Scientist: The target is a bacterial NIPSNAP domain-containing protein: MKNLLFTFILFFSFSLNAQYAVMSAVDLNDGAEEDYLKLEKFWSGIHQEAINQGLQTGWAVWKRTPQEGDEPGNNEYLIFNLYNSMEQLEKGYNAAELAQKVYKGKMSRRSIQRMMDGTGSESRERRNYILKVVDATILAGGSAKPGDIATLNLMDKKTDDFEKYESEVWKPIAEKNILNGRLRQWVLVEVTDRTENAYEGFTHFAWNLSGNQDVEFEGMSGFKWDKLWEGIESSRDMQDSEEYTLIYTAN

The starting minibinder is: MLKEIAREIIKEIKAKATREIARVFFSQYFGDGDLFDRLYDGVSDDDVTDDSVSKLAFLARLL

Modelled complex:
């Protein structure tokens, strides 16, 4: 009990250290979804083995919930690869070697190579981002599982105190809603680099893992909070939420 | 010729991403940052193989 509690506390103390991610926003070719999902299931085994060996800390594929007014080719999926340091991220691993290990006796060497060689051909476009975790709450209720819902809020930082507003004003509100079961986690993420074709209209985003959505969100109100809301609203431009469903994960 | 193909793929990679992103993606899937650096800085006969060209093509598809 004490050792488990100390391990849990140390894990949340590690949230003070920057964590890093690679995010790929995937726009699929028409009719490619079935093949894409087979491909990502194949990759899930490889990423799980990499995690088992300590070569990355997480991997997930999230499907965007369509919204009214979406254009054809809106990003349908987000892929996250998670790391505990830039060193871990830059070291990487040989995915082909891991694939041969994971799928030995389950797939022929040729079939493995065909899956690897076909990677990326299913998408019309990928937009890629290097991400740094700025701040986060605890994660309530254990690791996310397929079918879980998350929301994404893109934000364009306008003032130097933006991150302070998020951490000192919004994060406590998120924690209140973790305690009431509405929310399971809030993560503030900074974009540190992106590919040439990537959307440039945001500097940060919030990633919110939903809990019991029947629980009403508990905000803050009153004169003091009205002033704090004015501050946070002026510190960035925030886009409407996008909803995502977890399809595959490795942890 | 494999060298010419590798050079064209490298040109494509340079158009799509910074060196840092390209190296991160190469390392993420292949782990061999030194090979990436050698291919990116200048394509030599010793580094150009069917395997390394395949890795560059993979990278270009994902960027």

Where does it sit?

Colleague: Binder helices 2 and 4 cover a target surface that includes hydrophobic V22, W43, L89 and I130, loops around Y93 and T119, and acidic E90 and D193. All the structures and binding effects here are computed, not measured.

Scientist: The first step combines I21S, Q28W, R61H and L63T. Binder I21 rests on target I130 and D193 to T195, Q28 on target N81, and R61 hydrogen-bonds to the backbone of target D117 and T119. L63 is peripheral. Does the grip weaken or strengthen?

Colleague: It weakens sharply in the prediction, with no reliable placement. Lost packing or tryptophan's bulk could contribute. The starting design remains the baseline.

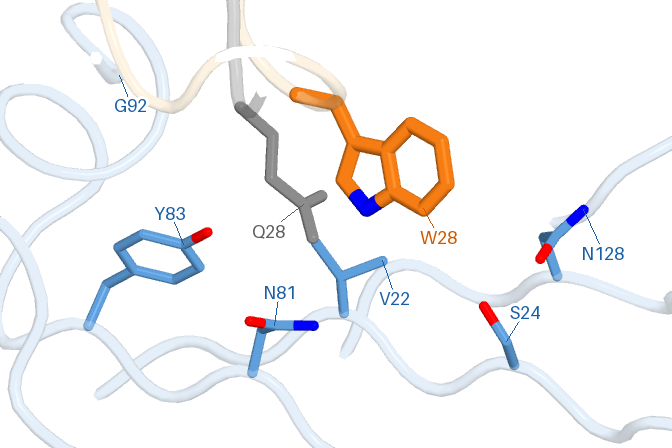
Q28W overlaid on the earlier pose near target N81 and Y83, with the old side chain gray, the new orange and target residues blue. Only one of the repeated predictions is pictured each time, with dashes for its possible hydrogen bonds; only those that persist from model to model count as bonds in the text.

Scientist: What would you expect from E20Q, S27D, S54F and L62K? Binder E20 sits near target D193, S27 bonds to the target backbone at E90 and Y93, S54 grazes target D117, and L62 lies against target T119 and R126.

Colleague: Expect much weaker binding. F54 gains packing, but D27 loses serine's hydrogen bonds and presses against acidic target E90, while K62 approaches basic target R126. Repulsion is a plausible cause.

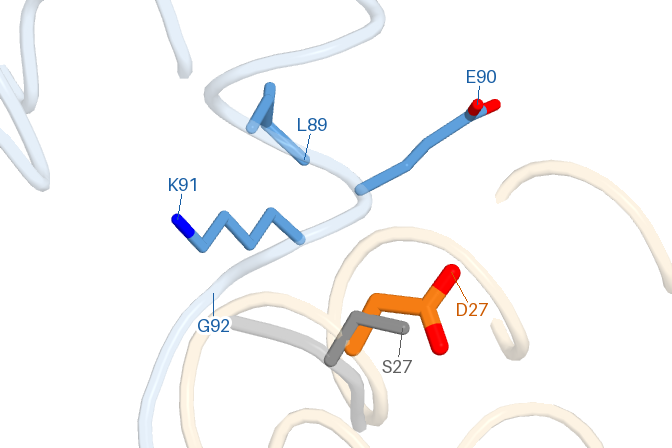
S27D beside target E90 and K91.

Scientist: Suppose someone swaps in A17H, S27Q, R61D and L63S. Binder A17 only brushes target T195, while S27 and R61 make those backbone bonds. An upgrade?

Colleague: No, a large predicted downgrade, without a dependable pose. Aspartate cannot donate arginine's hydrogen bonds, which may be part of it.

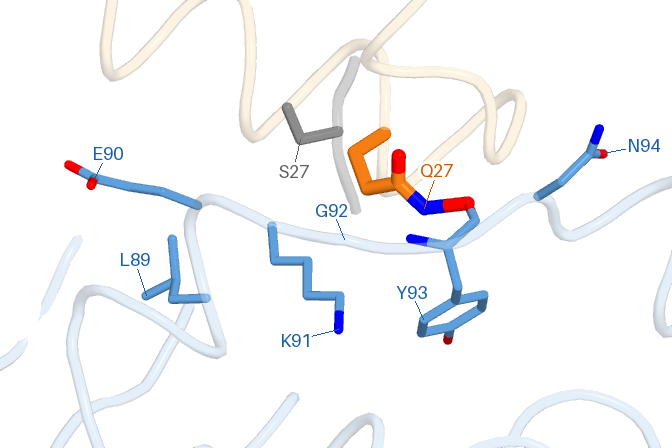
S27Q near target E90 and Y93.

Scientist: How do V24G, F25N, Q28Y and G31M affect the grip? Binder V24 contacts target L89 and I130, F25 target V22 and N128, and Q28 target N81. G31 pairs backbones with target Y93.

Colleague: The modelled grip is far weaker, and the placement uncertain. Glycine and asparagine probably strip helix 2 of hydrophobic packing.

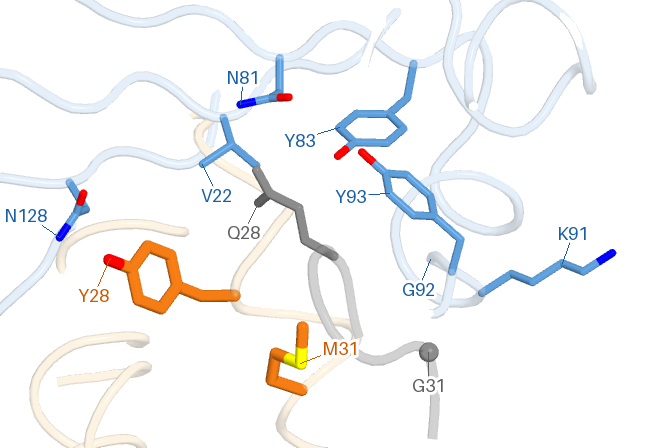
Q28Y and G31M overlaid on the earlier pose near target N81 and Y93.

Scientist: What should I expect from T18S and I21V? Binder T18 hydrogen-bonds to target D193, beside I21's patch.

Colleague: Stronger predicted binding, so this becomes the baseline. S18 keeps the bond through its hydroxyl, V21 packs only against target D193, and binder Q28 leaves target N81. These reduced contacts don't explain the gain.

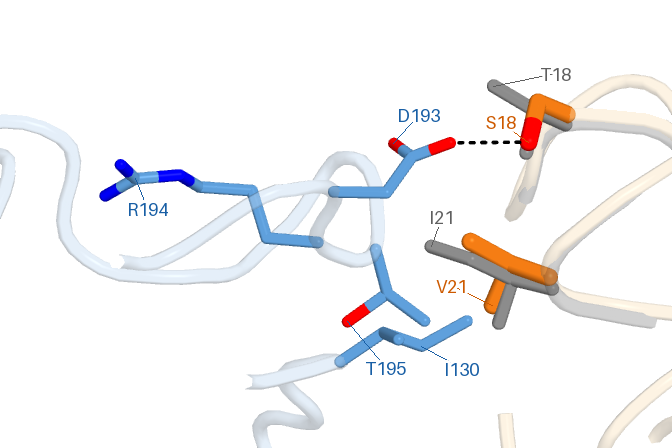
I21V and T18S near target I130 and D193.

Scientist: Would F25Y, Y29R, F58L and R61D be an upgrade? Binder F25 lies on target V22, Y29 on target W43, and F58 on target T119, whose backbone R61 binds.

Colleague: No, a steep computed downgrade. Y25 adds hydrogen bonds to target M23, S24 and N128, and R29 to target M116, but L58 hardly reaches the target and D61 disengages. Loosening helix 4 may outweigh the new bonds.

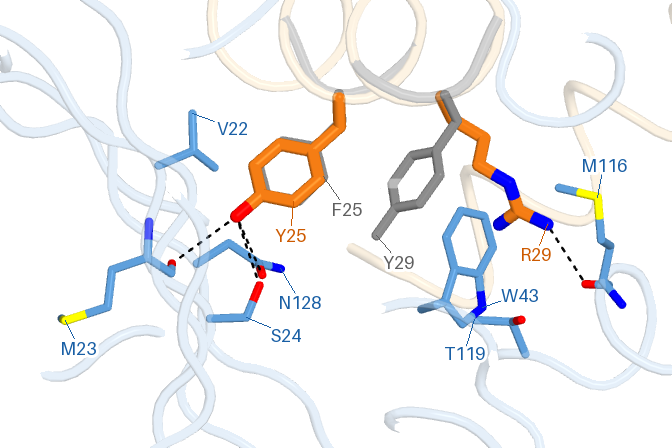
F25Y and Y29R near target S24, W43 and N128.

Scientist: Do K16Q and R23E tighten or loosen things? Binder K16 pairs backbones with target E196, and R23 skims target E90.

Colleague: They are predicted to loosen the grip greatly. Q16 keeps its backbone bond, E23 makes no lasting contact, and binder R61 slips off target G120. Making the binder more negative near these acids may be costly.

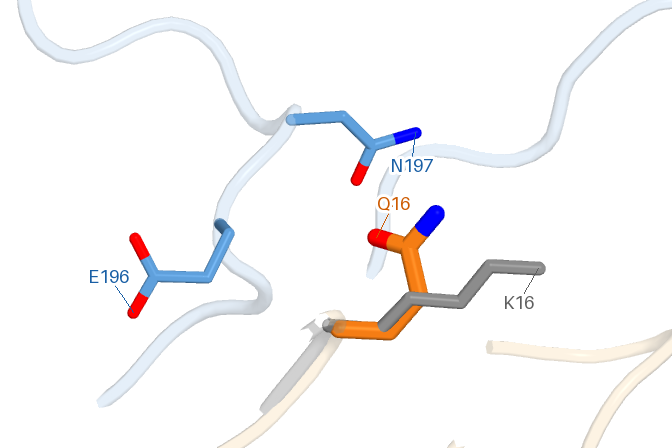
K16Q beside target E196 and N197.

Scientist: What about V21N, Y29I, F58Y and R61N? In the same order, the old residues touch target D193, W43, T119 and the D117 to G120 loop.

Colleague: Expect far weaker binding, with no settled pose. Isoleucine lacks an aromatic face for target W43, and asparagine lacks arginine's reach, though neither effect is isolated.

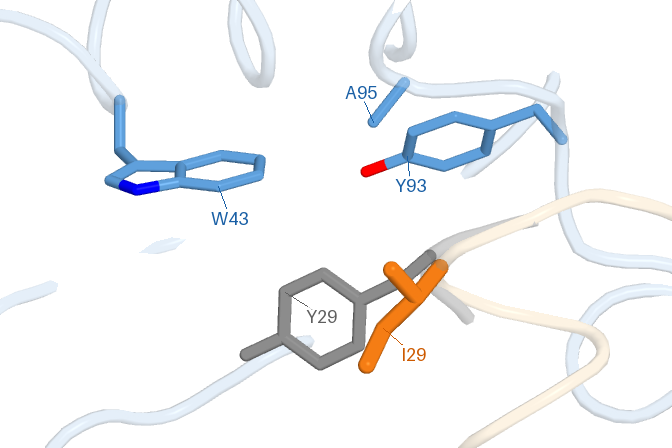
Y29I overlaid on the earlier pose near target W43 and A95.

Scientist: Suppose we take V24A, F30Y, R61L and L62Y. Binder V24 meets target L89 and I130, F30 pairs backbones with target Y93, and R61 and L62 flank target T119. An upgrade?

Colleague: No, a major predicted downgrade, again without reliable docking. Alanine offers less packing, and leucine's side chain cannot hydrogen-bond, so either could contribute.

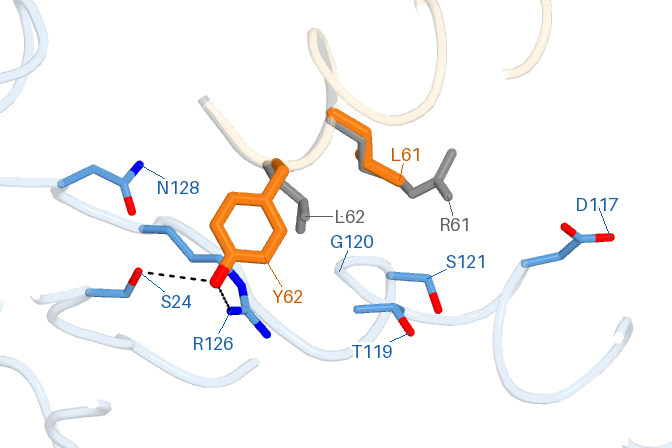
L62Y and R61L overlaid on the earlier pose near target T119 and R126.

Scientist: Do F30K and F58Y strengthen or weaken the grip? Those phenylalanines meet target Y93 and T119, respectively.

Colleague: They weaken it greatly in the model. Binder positions 30 and 31 both lose their backbone bonds to target Y93, and Y58 makes only glancing contact. F30 may help shape the end of its helix.

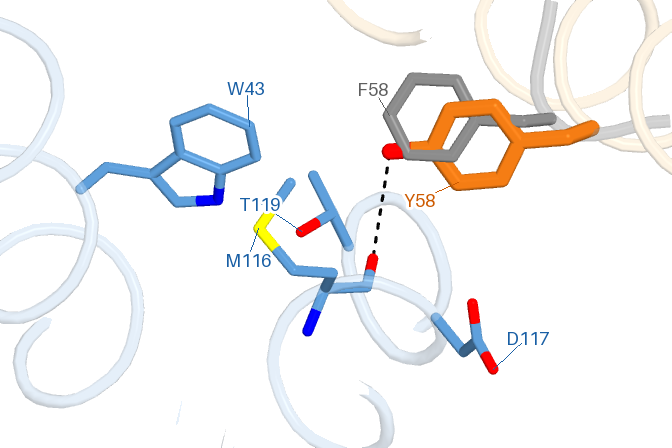
F58Y near target W43, M116 and T119.

Scientist: What would you expect from S18Y and F30Y? Binder S18 bonds to target D193, and F30 to target Y93.

Colleague: Much weaker predicted binding, with no trustworthy pose. Tyrosine may be too large for the loop at 18, or its hydroxyl unwelcome at 30.

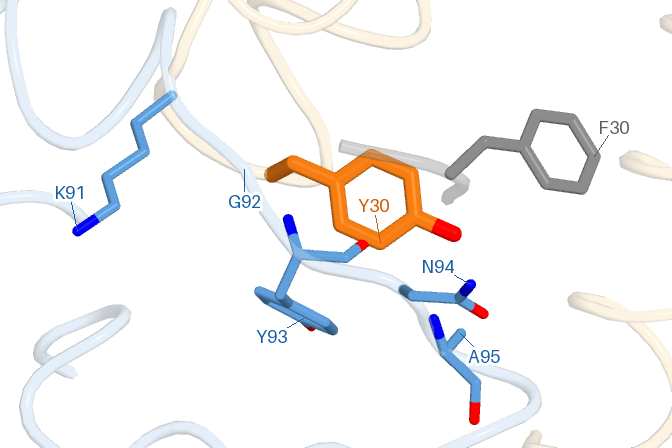
F30Y overlaid on the earlier pose near target Y93 and N94.

Scientist: Are A15E, V21I, S27A and V43G an upgrade? Binder A15 grazes target E196, V21 touches target D193, S27 bonds to target E90 and Y93, and V43 has no regular partner.

Colleague: No, more of a wash in the prediction, so the baseline stays. I21 regains its wider packing, while A27 loses the bond to target E90 but keeps the one to Y93. Either these matter little or they cancel.

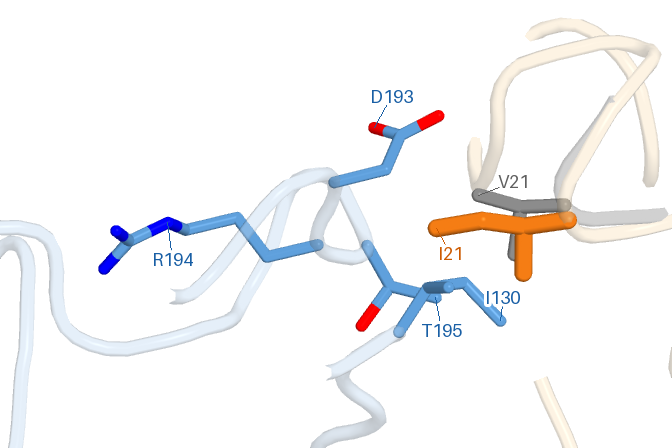
V21I near target I130, R194 and T195.

Scientist: Which way do K16R and G31K move the grip? The old residues pair backbones with target E196 and Y93, respectively.

Colleague: Toward far weaker predicted binding. Both bonds survive, and binder Q28 gains one to target Y83, but K31 presses against positive target K91. Repulsion, or losing glycine's flexibility, could be responsible.

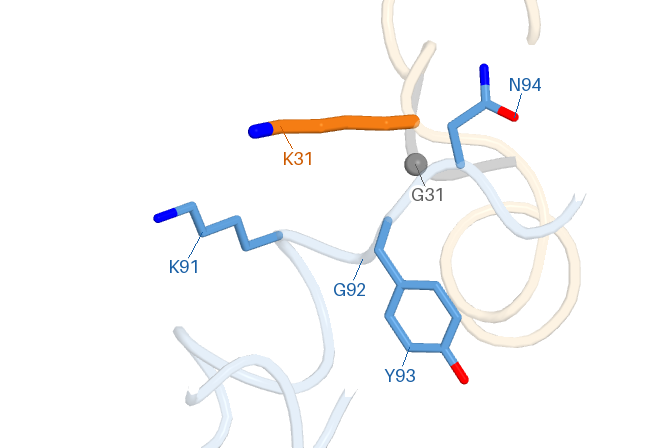
G31K beside target K91 and Y93.

Scientist: What would E20R, V24I, D50E and L62V do? Binder E20 is near acidic target E90 and D193, V24 contacts target L89 and I130, D50 has no steady partner, and L62 rests on target T119 and R126.

Colleague: Expect stronger binding, which makes this the new baseline. R20 forms a salt bridge with target D193, while binder S18 loses its bond there. I24 keeps valine's partners, and V62 retains only a backbone bond to target N128. Binder L63 also bonds to N128, and F58 gains target M116. Turning repulsion into attraction probably helps, though the credit can't be separated.

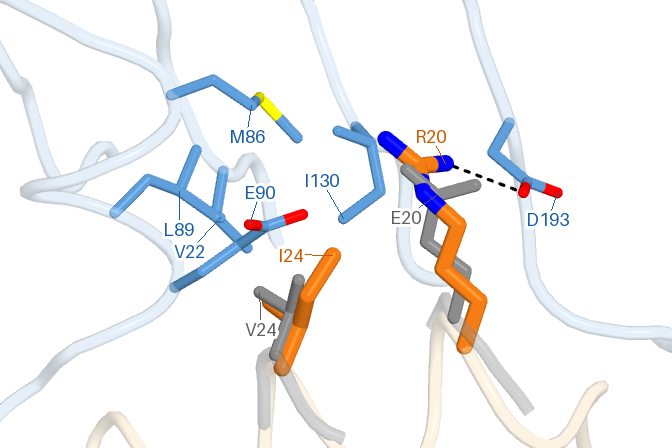
V24I and E20R near target L89, I130 and D193.

Scientist: Suppose we add F26W and S27T. Binder F26 has no persistent target contact, and S27 bonds to target E90 and Y93. An upgrade?

Colleague: No, predicted binding is essentially unchanged, and the baseline holds. W26 stays out of the interface, and T27, which also has a hydroxyl, preserves serine's bonds.

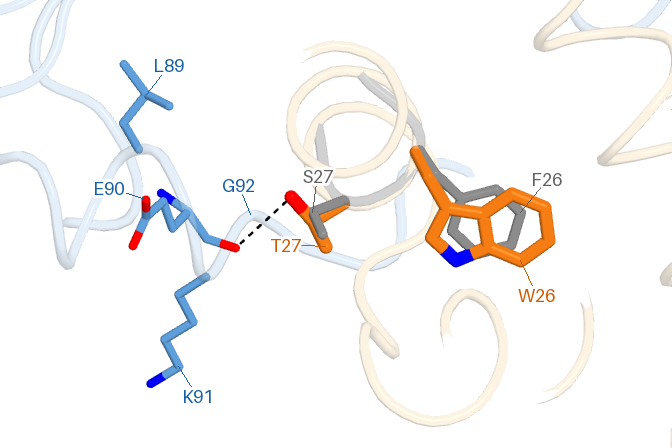
S27T and F26W near target L89 and E90.

Scientist: Which design is best overall?

Colleague: The one carrying T18S, E20R, I21V, V24I, D50E and L62V, whose interface is confidently predicted: MLKEIAREIIKEIKAKASRRVARIFFSQYFGDGDLFDRLYDGVSDDDVTEDSVSKLAFLARVL

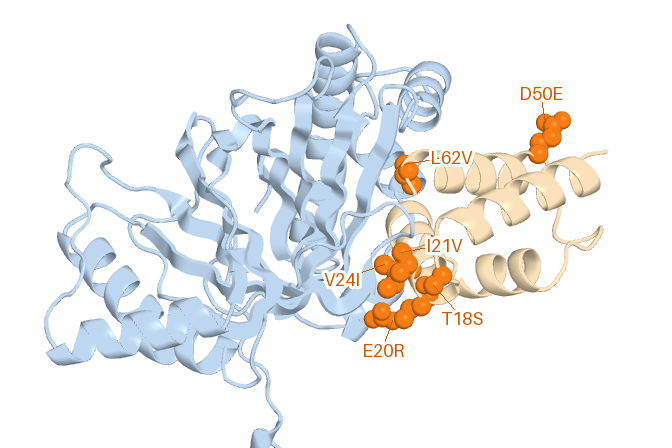
The final complex, with the target pale blue, the binder pale orange and changed side chains as orange spheres.

Scientist: So what does this target want?

Colleague: The predictions favor a hydrophobic face on binder helix 2: valine or isoleucine at 21, isoleucine at 24 against target L89 and I130, F25 against target V22, and Y29 against target W43. They favor arginine at 20 for target D193, and a small, uncharged residue at 27, with F30 and G31 preserving the backbone bonds to target Y93. On helix 4, they favor F58 for packing and R61 for the backbone of target D117 and T119. Every variant replacing R61 fares far worse.

They argue against acids facing target E90, lysines beside target K91 or R126, and shrinking position 24. Since the mutations come in groups, these preferences are inferences.